# Antibody variants against an ABM domain-containing protein

Target, an ABM domain-containing protein from Eubacteriales: MLTWNVTYHTKPGQRTAFYEALTQLGVRENSLQEEGSVKYDYYFDAQDPNALLLVETWTEPALQEAHCQTELFARLQVLKVKYCADVTIDKFNY

Starting antibody Fv, with heavy chain (HC) and light chain (LC) each numbered sequentially: VH: EVQLVQSGAEVKKPGSSVKVSCKASGYKFTSHYLSWVRQAPGQGLEWMGEIYPRRGNTYYAQKFQGRVTITADESTSTAYMELSSLRSEDTAVYYCARVSSFWYFGVLYWGQGTLVTVSS VL: NFMLTQPHSVSESPGKTVTISCTRSSGYFRSSPVQWYQQRPGSAPTTVIYRFDQRPSGVPDRFSGSIDSSSNSASLTISGLKTEDEADYYCQSKNISRDIAVFGGGTKLTVL

This is the structural model for those sequences.
Amino acid sequence: MLTWNVTYHTKPGQRTAFYEALTQLGVRENSLQEEGSVKYDYYFDAQDPNALLLVETWTEPALQEAHCQTELFARLQVLKVKYCADVTIDKFNY
Amino acid sequence: EVQLVQSGAEVKKPGSSVKVSCKASGYKFTSHYLSWVRQAPGQGLEWMGEIYPRRGNTYYAQKFQGRVTITADESTSTAYMELSSLRSEDTAVYYCARVSSFWYFGVLYWGQGTLVTVSS
Amino acid sequence: NFMLTQPHSVSESPGKTVTISCTRSSGYFRSSPVQWYQQRPGSAPTTVIYRFDQRPSGVPDRFSGSIDSSSNSASLTISGLKTEDEADYYCQSKNISRDIAVFGGGTKLTVL
Repeated sequence: MLTWNVTYHTKPGQRTAFYEALTQLGVRENSLQEEGSVKYDYYFDAQDPNALLLVETWTEPALQEAHCQTELFARLQVLKVKYCADVTIDKFNY
Repeated sequence: EVQLVQSGAEVKKPGSSVKVSCKASGYKFTSHYLSWVRQAPGQGLEWMGEIYPRRGNTYYAQKFQGRVTITADESTSTAYMELSSLRSEDTAVYYCARVSSFWYFGVLYWGQGTLVTVSS
Repeated sequence: NFMLTQPHSVSESPGKTVTISCTRSSGYFRSSPVQWYQQRPGSAPTTVIYRFDQRPSGVPDRFSGSIDSSSNSASLTISGLKTEDEADYYCQSKNISRDIAVFGGGTKLTVL
């Protein structure tokens, strides 16, 4: 089992627009259809209005690596560049 | 301003170890990955590994797995790279580099480099 | 894992434009940001492009980065070439899942 806590540090005032773009691209829905996807959920930070958390869980590390090779993931990177100042990742294997 | 200041040049014998230091200033040391990259004479840049000082997470290139150890001392804002079982082909300039906290951002700031010469 | 391939050398005259290519062997190049480093002889590298096409402060706008998805390649373009641009140039990307950085082999730019 593998969980990533991905924190998107959006550009000022861009969190809602980023989340709407993620929704329009279908990132959550399509990622949940991938083999080994257990969880792919977004959370708005209660204190920082420019922080969006993704919690993603995969049954096997290799399946998360396959996720990172998809065209969907490549399109997601374009959104990260447009809307985010920084992205940090905490990785947990268990 | 961001600065990365490395320890001085070293001359080592084959089979020994070297430990290079990198003192960071001008940013929150714990908030960024710090990478080690080497360059043998006349060769390209070769990534060795990196550390996230806040959690102590380390990641190593497969070529160096088992010979390289990267550590960080939060209290002194200093990272260390130790390479063991040195061979003549380990002769290189060793750079520390500040990476953004993005795992896919590259280096924005480089240390001055530390020449390590391995000779018998 | 993937490899990044660069031409060994390129040359061009002052005032002209040069493009240095970086081809990724597998996966989509847009899956991870691309950086470009300049290294003059005897010096540490410096960053000229990060996050595909962004310039750090102090890097002139005649340096630009781009991605061509159809050829799965990145390019560094230097317009208005100056003799001071003579250096080695490295592309770099990262395998995000394995936390490994991947460098290209480097390109020597000669300004004739």

All structures and binding effects described here were computed, not measured.

1. HC Tyr104→Leu in CDR-H3, with LC Ile96→Val and Asp99→Glu in CDR-L3, scored far below the starting design, which remained the baseline. HC Tyr104 had only grazed the target, whereas LC Ile96 had packed against target Trp4 and Phe73, and LC Asp99 had formed a salt bridge with target Lys91. The variant could not be placed reliably on the target, so its contacts and the mutation responsible remained unknown.

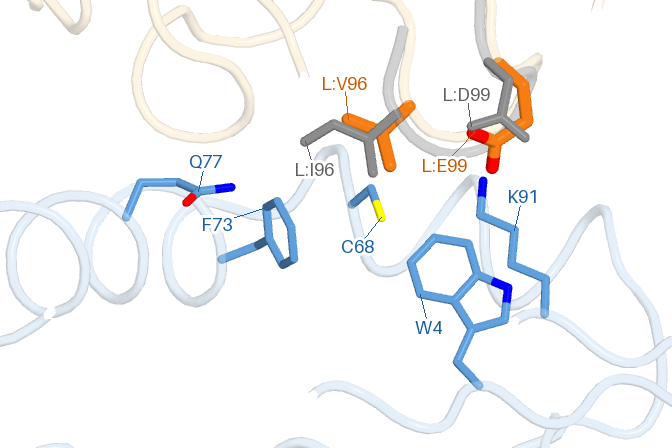
LC Ile96→Val and Asp99→Glu, overlaid on the baseline pose near target Trp4, Phe73 and Lys91, with old side chains gray, new ones orange and target residues blue. Each close-up shows one of several predicted models, with close polar atoms joined by dashes; the text follows the consensus of the predictions, so the two can differ.

2. HC Phe102→Gln in CDR-H3 was predicted to stabilize the complex greatly and became the baseline. Phenylalanine had lain against target Asp86 and Val87, its backbone hydrogen-bonded to Asp86. Glutamine instead packed against target Ile89, farther along the strand, and hydrogen-bonded to its backbone. An amide suits exposed backbone groups, which may explain the gain, although several LC contacts also shifted.

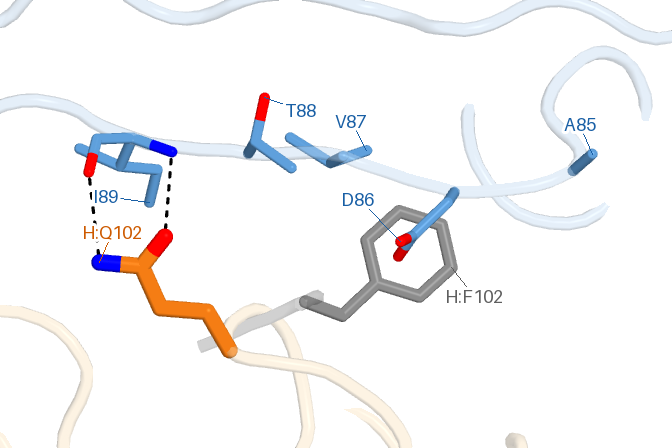
HC Phe102→Gln beside target Asp86, Val87 and Ile89.

3. LC Tyr28→Asn in CDR-L1 was predicted to be harmful and was not kept. The ring had covered target Thr70, Glu71 and Ala74, where a loop meets a helix. Asparagine gave up that packing and made a backbone hydrogen bond to target Gln69, which apparently did not compensate for the lost surface.

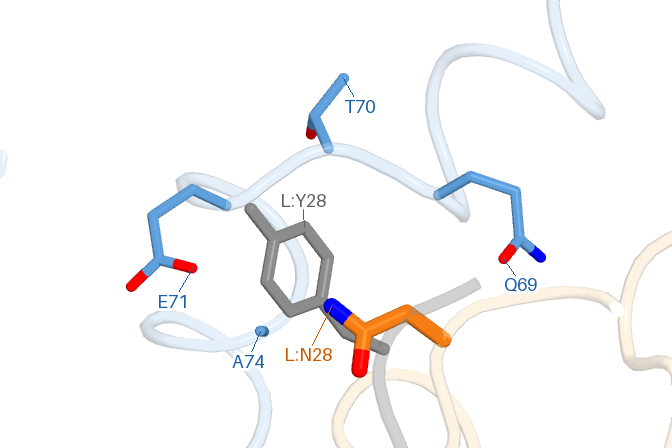
LC Tyr28→Asn near target Gln69, Thr70, Glu71 and Ala74.

4. LC Arg30→Leu and Pro33→Leu in CDR-L1, with LC Gln54→Glu in CDR-L2, scored above the baseline, and all three were carried forward. LC Leu30 rested on target Ala74 and Val78, as arginine had. LC Pro33 had only brushed target Gln77, but leucine packed against target Val81, which LC Glu54 touched lightly. Better coverage of this nonpolar helix face was a plausible cause, though no mutation could be credited individually.

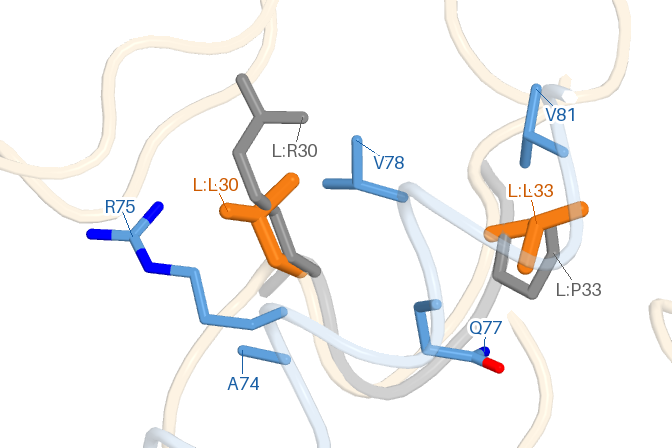
LC Arg30→Leu and Pro33→Leu near target Ala74, Gln77, Val78 and Val81.

5. The variant combining LC Leu33→Ile, Ser97→Asn and Arg98→Tyr was far inferior by the score and was dropped. LC Ile33 lost most of leucine's contact with target Val81. In CDR-L3, LC Asn97 kept serine's partners, while LC Tyr98 replaced the salt bridge to target Glu65 with a hydrogen bond. HC Gln102 also lost its hold on target Ile89. Either poorer packing or the missing charge pair could have contributed.

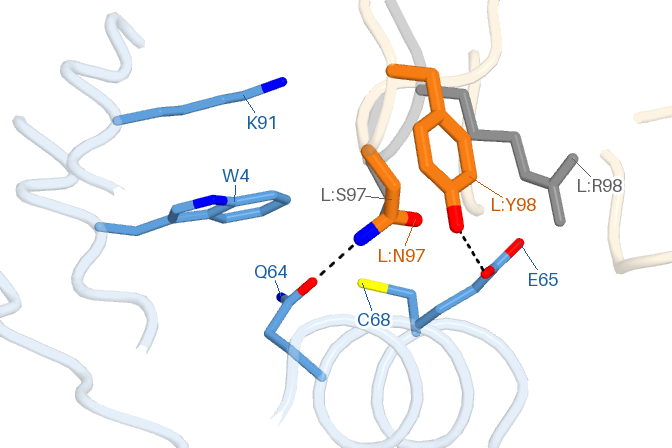
LC Ser97→Asn and Arg98→Tyr near target Trp4, Gln64 and Glu65.

6. LC Phe29→Ile in CDR-L1 was predicted to be beneficial and joined the baseline. Neither side chain made lasting contact with the target, so the contacts did not explain the result. A smaller hydrophobic residue may have helped the loop position its neighbors.

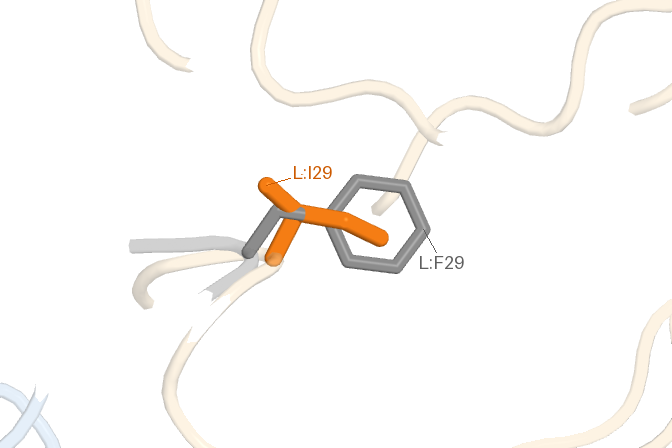
LC Phe29→Ile, with no target residue near enough to be drawn.

7. With HC Gln102→Tyr, the design scored far below the baseline, so glutamine stayed. Tyrosine still packed against target Ile89 and formed a hydrogen bond to target Lys91, but the bond to the Ile89 backbone disappeared. In this setting, at least, the backbone bond seemed more valuable than its replacement.

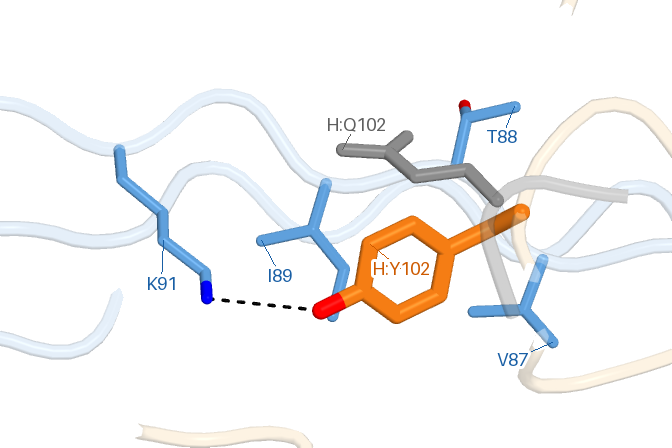
HC Gln102→Tyr beside target Val87, Thr88, Ile89 and Lys91.

8. LC Leu30→Gly was predicted to be neutral, and the baseline kept leucine. Packing against target Ala74 dwindled to a light touch, while HC Arg55 in CDR-H2 gained a salt bridge to target Asp90. Either the leucine side chain contributed little or the new charge pair offset its removal.

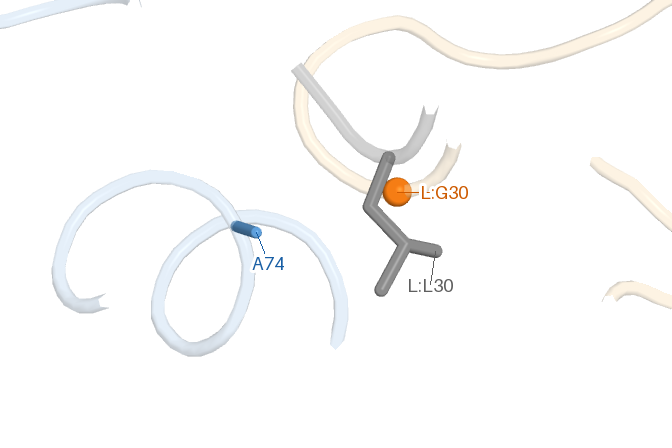
LC Leu30→Gly next to target Ala74.

9. HC Trp103→Gln, LC Arg51→Ile and LC Asn95→Tyr were together predicted to be strongly deleterious, and none was kept. In the baseline, HC Trp103 in CDR-H3 spanned target Lys80, Val81, Asp86 and Val87, bridging helix and strand. LC Arg51 in CDR-L2 hydrogen-bonded to nearby target backbone, and LC Asn95 in CDR-L3 to target Glu65. No trustworthy model of the variant complex emerged, so the loss could not be traced to any one site.

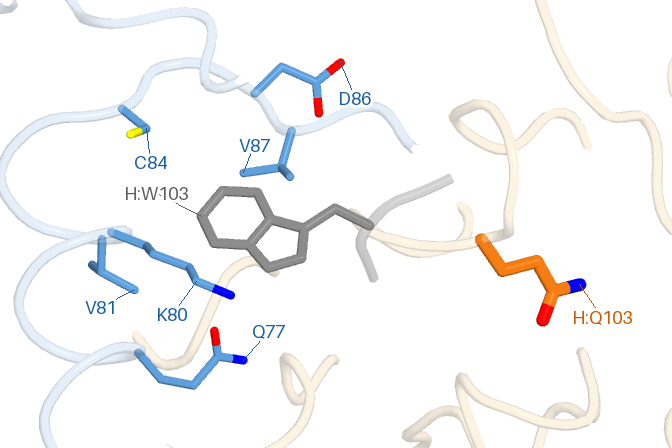
HC Trp103→Gln, overlaid on the baseline pose near target Lys80, Val81, Asp86 and Val87.

10. LC Arg51→Thr was predicted to destabilize the complex severely, and arginine was retained. Arginine had hydrogen-bonded to the backbone of target Val81, Cys84 and Ala85, where the helix gives way to a loop and strand. Threonine merely packed against Val81, and packing on target Ile89 was lost elsewhere. Arginine's reach and ability to donate hydrogen bonds to carbonyls probably outweighed its closeness to the positively charged target Lys11.

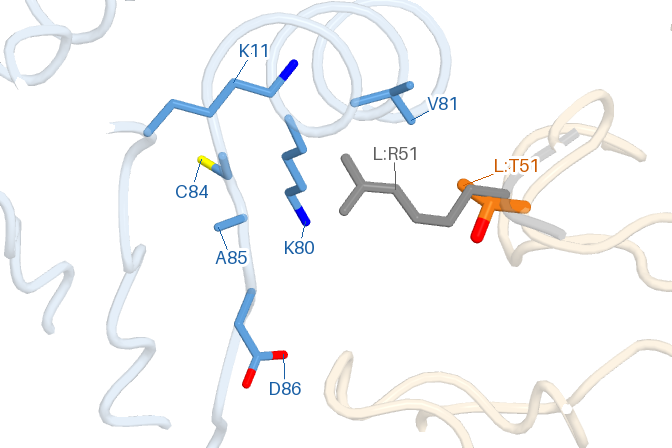
LC Arg51→Thr near target Lys11, Val81, Cys84 and Ala85.

11. A variant carrying LC Tyr28→Asn, Leu33→Pro and Glu54→Phe scored far below the baseline and was set aside. LC Tyr28's packing across target Gln69, Thr70 and Glu71 gave way to glancing contacts, and LC Pro33 no longer packed against target Val81. LC position 54 remained marginal. The combined loss of CDR-L1 packing was a likely cause, consistent with variants 3 and 4.

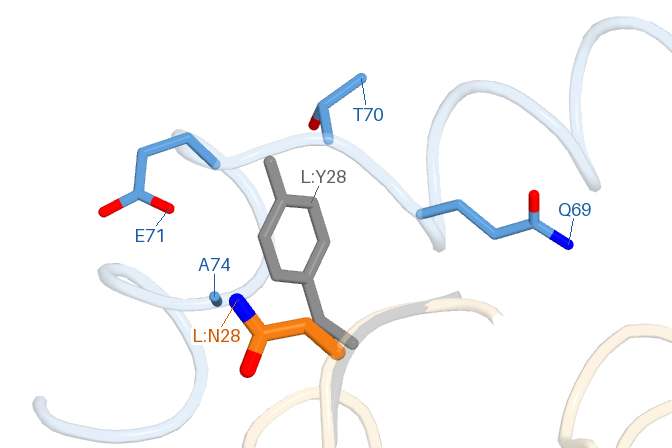
LC Tyr28→Asn beside target Gln69, Thr70, Glu71 and Ala74.

12. LC Tyr28→Ile, Arg51→Ser and Ile96→Phe, one mutation in each LC CDR, were predicted to be very harmful and were discarded. The original residues had engaged the target around Thr70, Cys84 and Ile89, respectively. The variant's placement was too uncertain to assign new contacts. Given variant 10, losing LC Arg51 was a reasonable suspect, though not necessarily the only one.

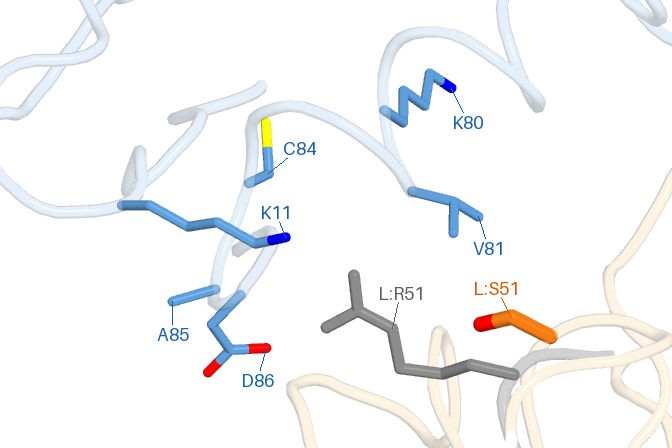
LC Arg51→Ser, overlaid on the baseline pose near target Lys11, Val81, Cys84 and Ala85.

13. HC Gln102→Tyr, HC Leu108→Met and LC Tyr28→Asn together scored about level with the baseline, which was retained. HC Tyr102 again traded the bond to the target Ile89 backbone for one to Lys91, and LC Asn28 again exchanged packing for a backbone hydrogen bond to target Gln69. HC position 108, in CDR-H3, had no persistent target contact with either side chain. The contacts did not explain why two individually unfavorable mutations were tolerated here, a reminder that predicted effects need not add up.

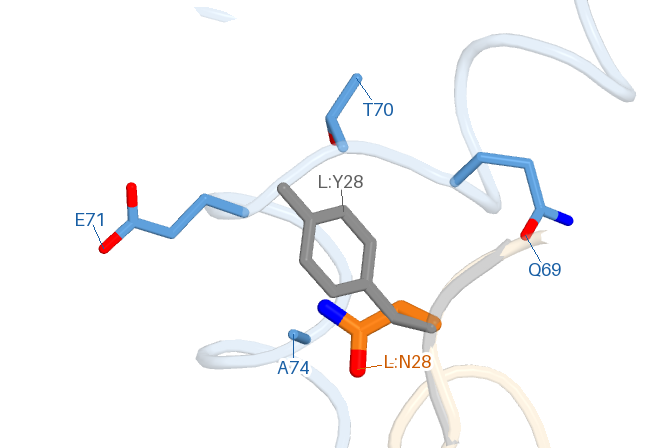
LC Tyr28→Asn with target Gln69, Thr70, Glu71 and Ala74.

14. LC Phe52→Arg in CDR-L2 was predicted to be harmless but offered no gain and was not adopted. Both side chains packed against target Val81, although the variant lost the hydrogen bond from LC Ser31 to the target Cys68 backbone. Arginine's aliphatic stem may have stood in for the ring.

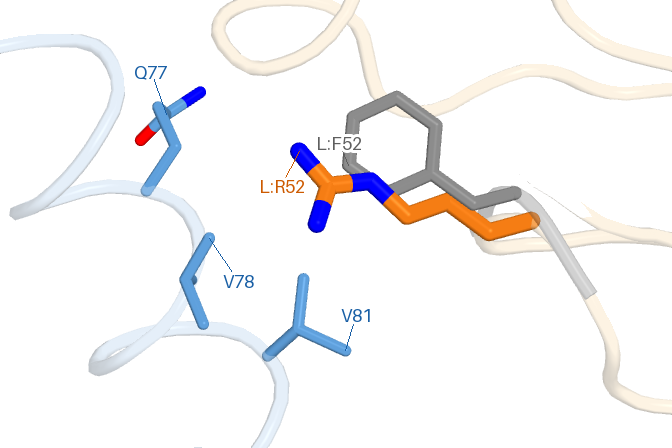
LC Phe52→Arg near target Gln77, Val78 and Val81.

15. Combining LC Leu33→Ile, Ile96→Phe and Ser97→Tyr gave a variant that was far inferior by the score, leaving the baseline unchanged. LC Ile33 again only skimmed target Val81. LC Phe96 spread along target Val87, Thr88 and Ile89, and the backbone hydrogen bond to target Lys91 passed from LC position 96 to 97. LC Tyr97 packed against target Trp4, Cys68, Phe73 and Ile89 but lacked serine's bond to target Gln64. The added aromatic contact apparently could not make up for the losses, or the bulk strained CDR-L3.

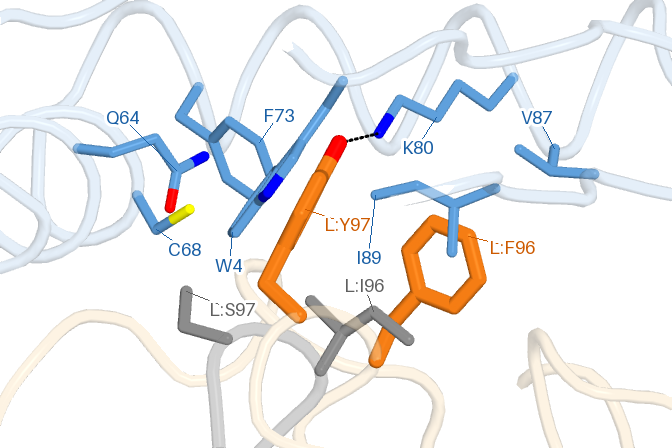
LC Ser97→Tyr and Ile96→Phe near target Trp4, Gln64, Phe73, Val87 and Ile89.

16. HC Trp103→Tyr was predicted to destabilize the complex greatly and was rejected. Tryptophan had covered target Lys80, Val81, Asp86 and Val87, whereas tyrosine lay against target Ile89. LC Leu33, Ile96 and Ser97 also lost packing contacts. The larger indole seemed to bridge helix and strand in a way the smaller ring could not.

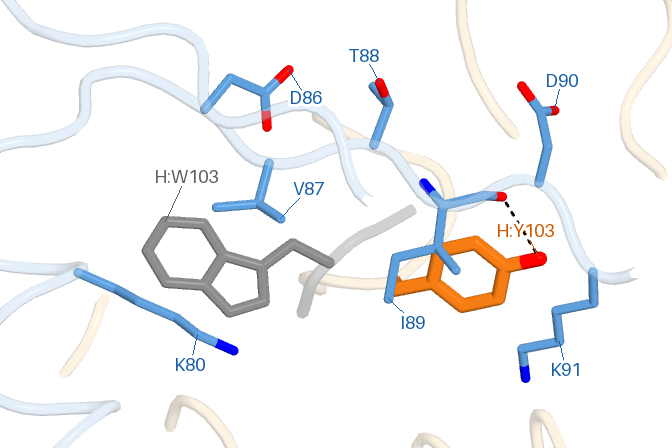
HC Trp103→Tyr near target Lys80, Asp86, Val87 and Ile89.

The best design overall was variant 6, which scored far above the start and had a confidently predicted interface. It carried HC Phe102→Gln and LC Phe29→Ile, Arg30→Leu, Pro33→Leu and Gln54→Glu.

Its sequence: VH: EVQLVQSGAEVKKPGSSVKVSCKASGYKFTSHYLSWVRQAPGQGLEWMGEIYPRRGNTYYAQKFQGRVTITADESTSTAYMELSSLRSEDTAVYYCARVSSQWYFGVLYWGQGTLVTVSS VL: NFMLTQPHSVSESPGKTVTISCTRSSGYILSSLVQWYQQRPGSAPTTVIYRFDERPSGVPDRFSGSIDSSSNSASLTISGLKTEDEADYYCQSKNISRDIAVFGGGTKLTVL

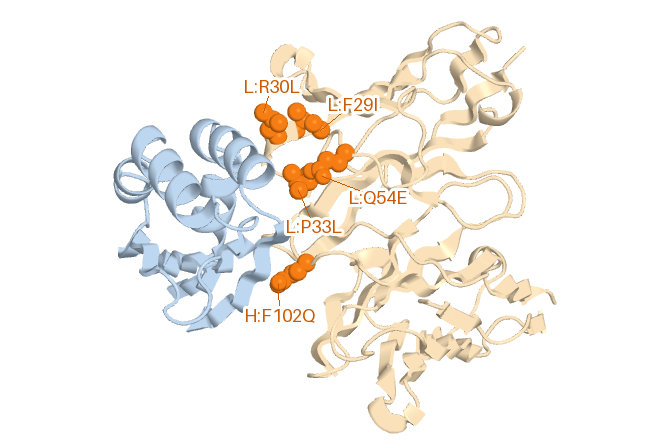
The whole final complex, with the target pale blue, the binder pale orange and side chains that differ from the start shown as orange spheres.

For this target, the predictions favored a binder that hydrogen-bonds to exposed backbone and covers the nonpolar surface beside it. That meant an amide at HC 102 for the target Ile89 backbone, arginine at LC 51 for the backbone around target Cys84, and tryptophan at HC 103 between helix and strand. In CDR-L1 they favored tyrosine at LC 28 over the target Thr70 region and isoleucine at LC 29, despite its lack of direct contact. Leucine at LC 33 appeared to suit target Val81, though it was never changed alone.

In CDR-L3, the favored design kept LC Ile96 against target Ile89, a small polar LC Ser97 at target Gln64, LC Asn95 and Arg98 at target Glu65, and LC Asp99 at target Lys91. Evidence for these came only from combined mutations. LC positions 30 and 52 each tolerated a very different residue. The predictions argued against shortening LC Arg51 or shrinking HC Trp103 and, more tentatively, against crowding CDR-L3 with aromatics. They also disfavored an aromatic ring at HC 102 or asparagine at LC 28 as single changes, although those penalties depended on the surrounding sequence.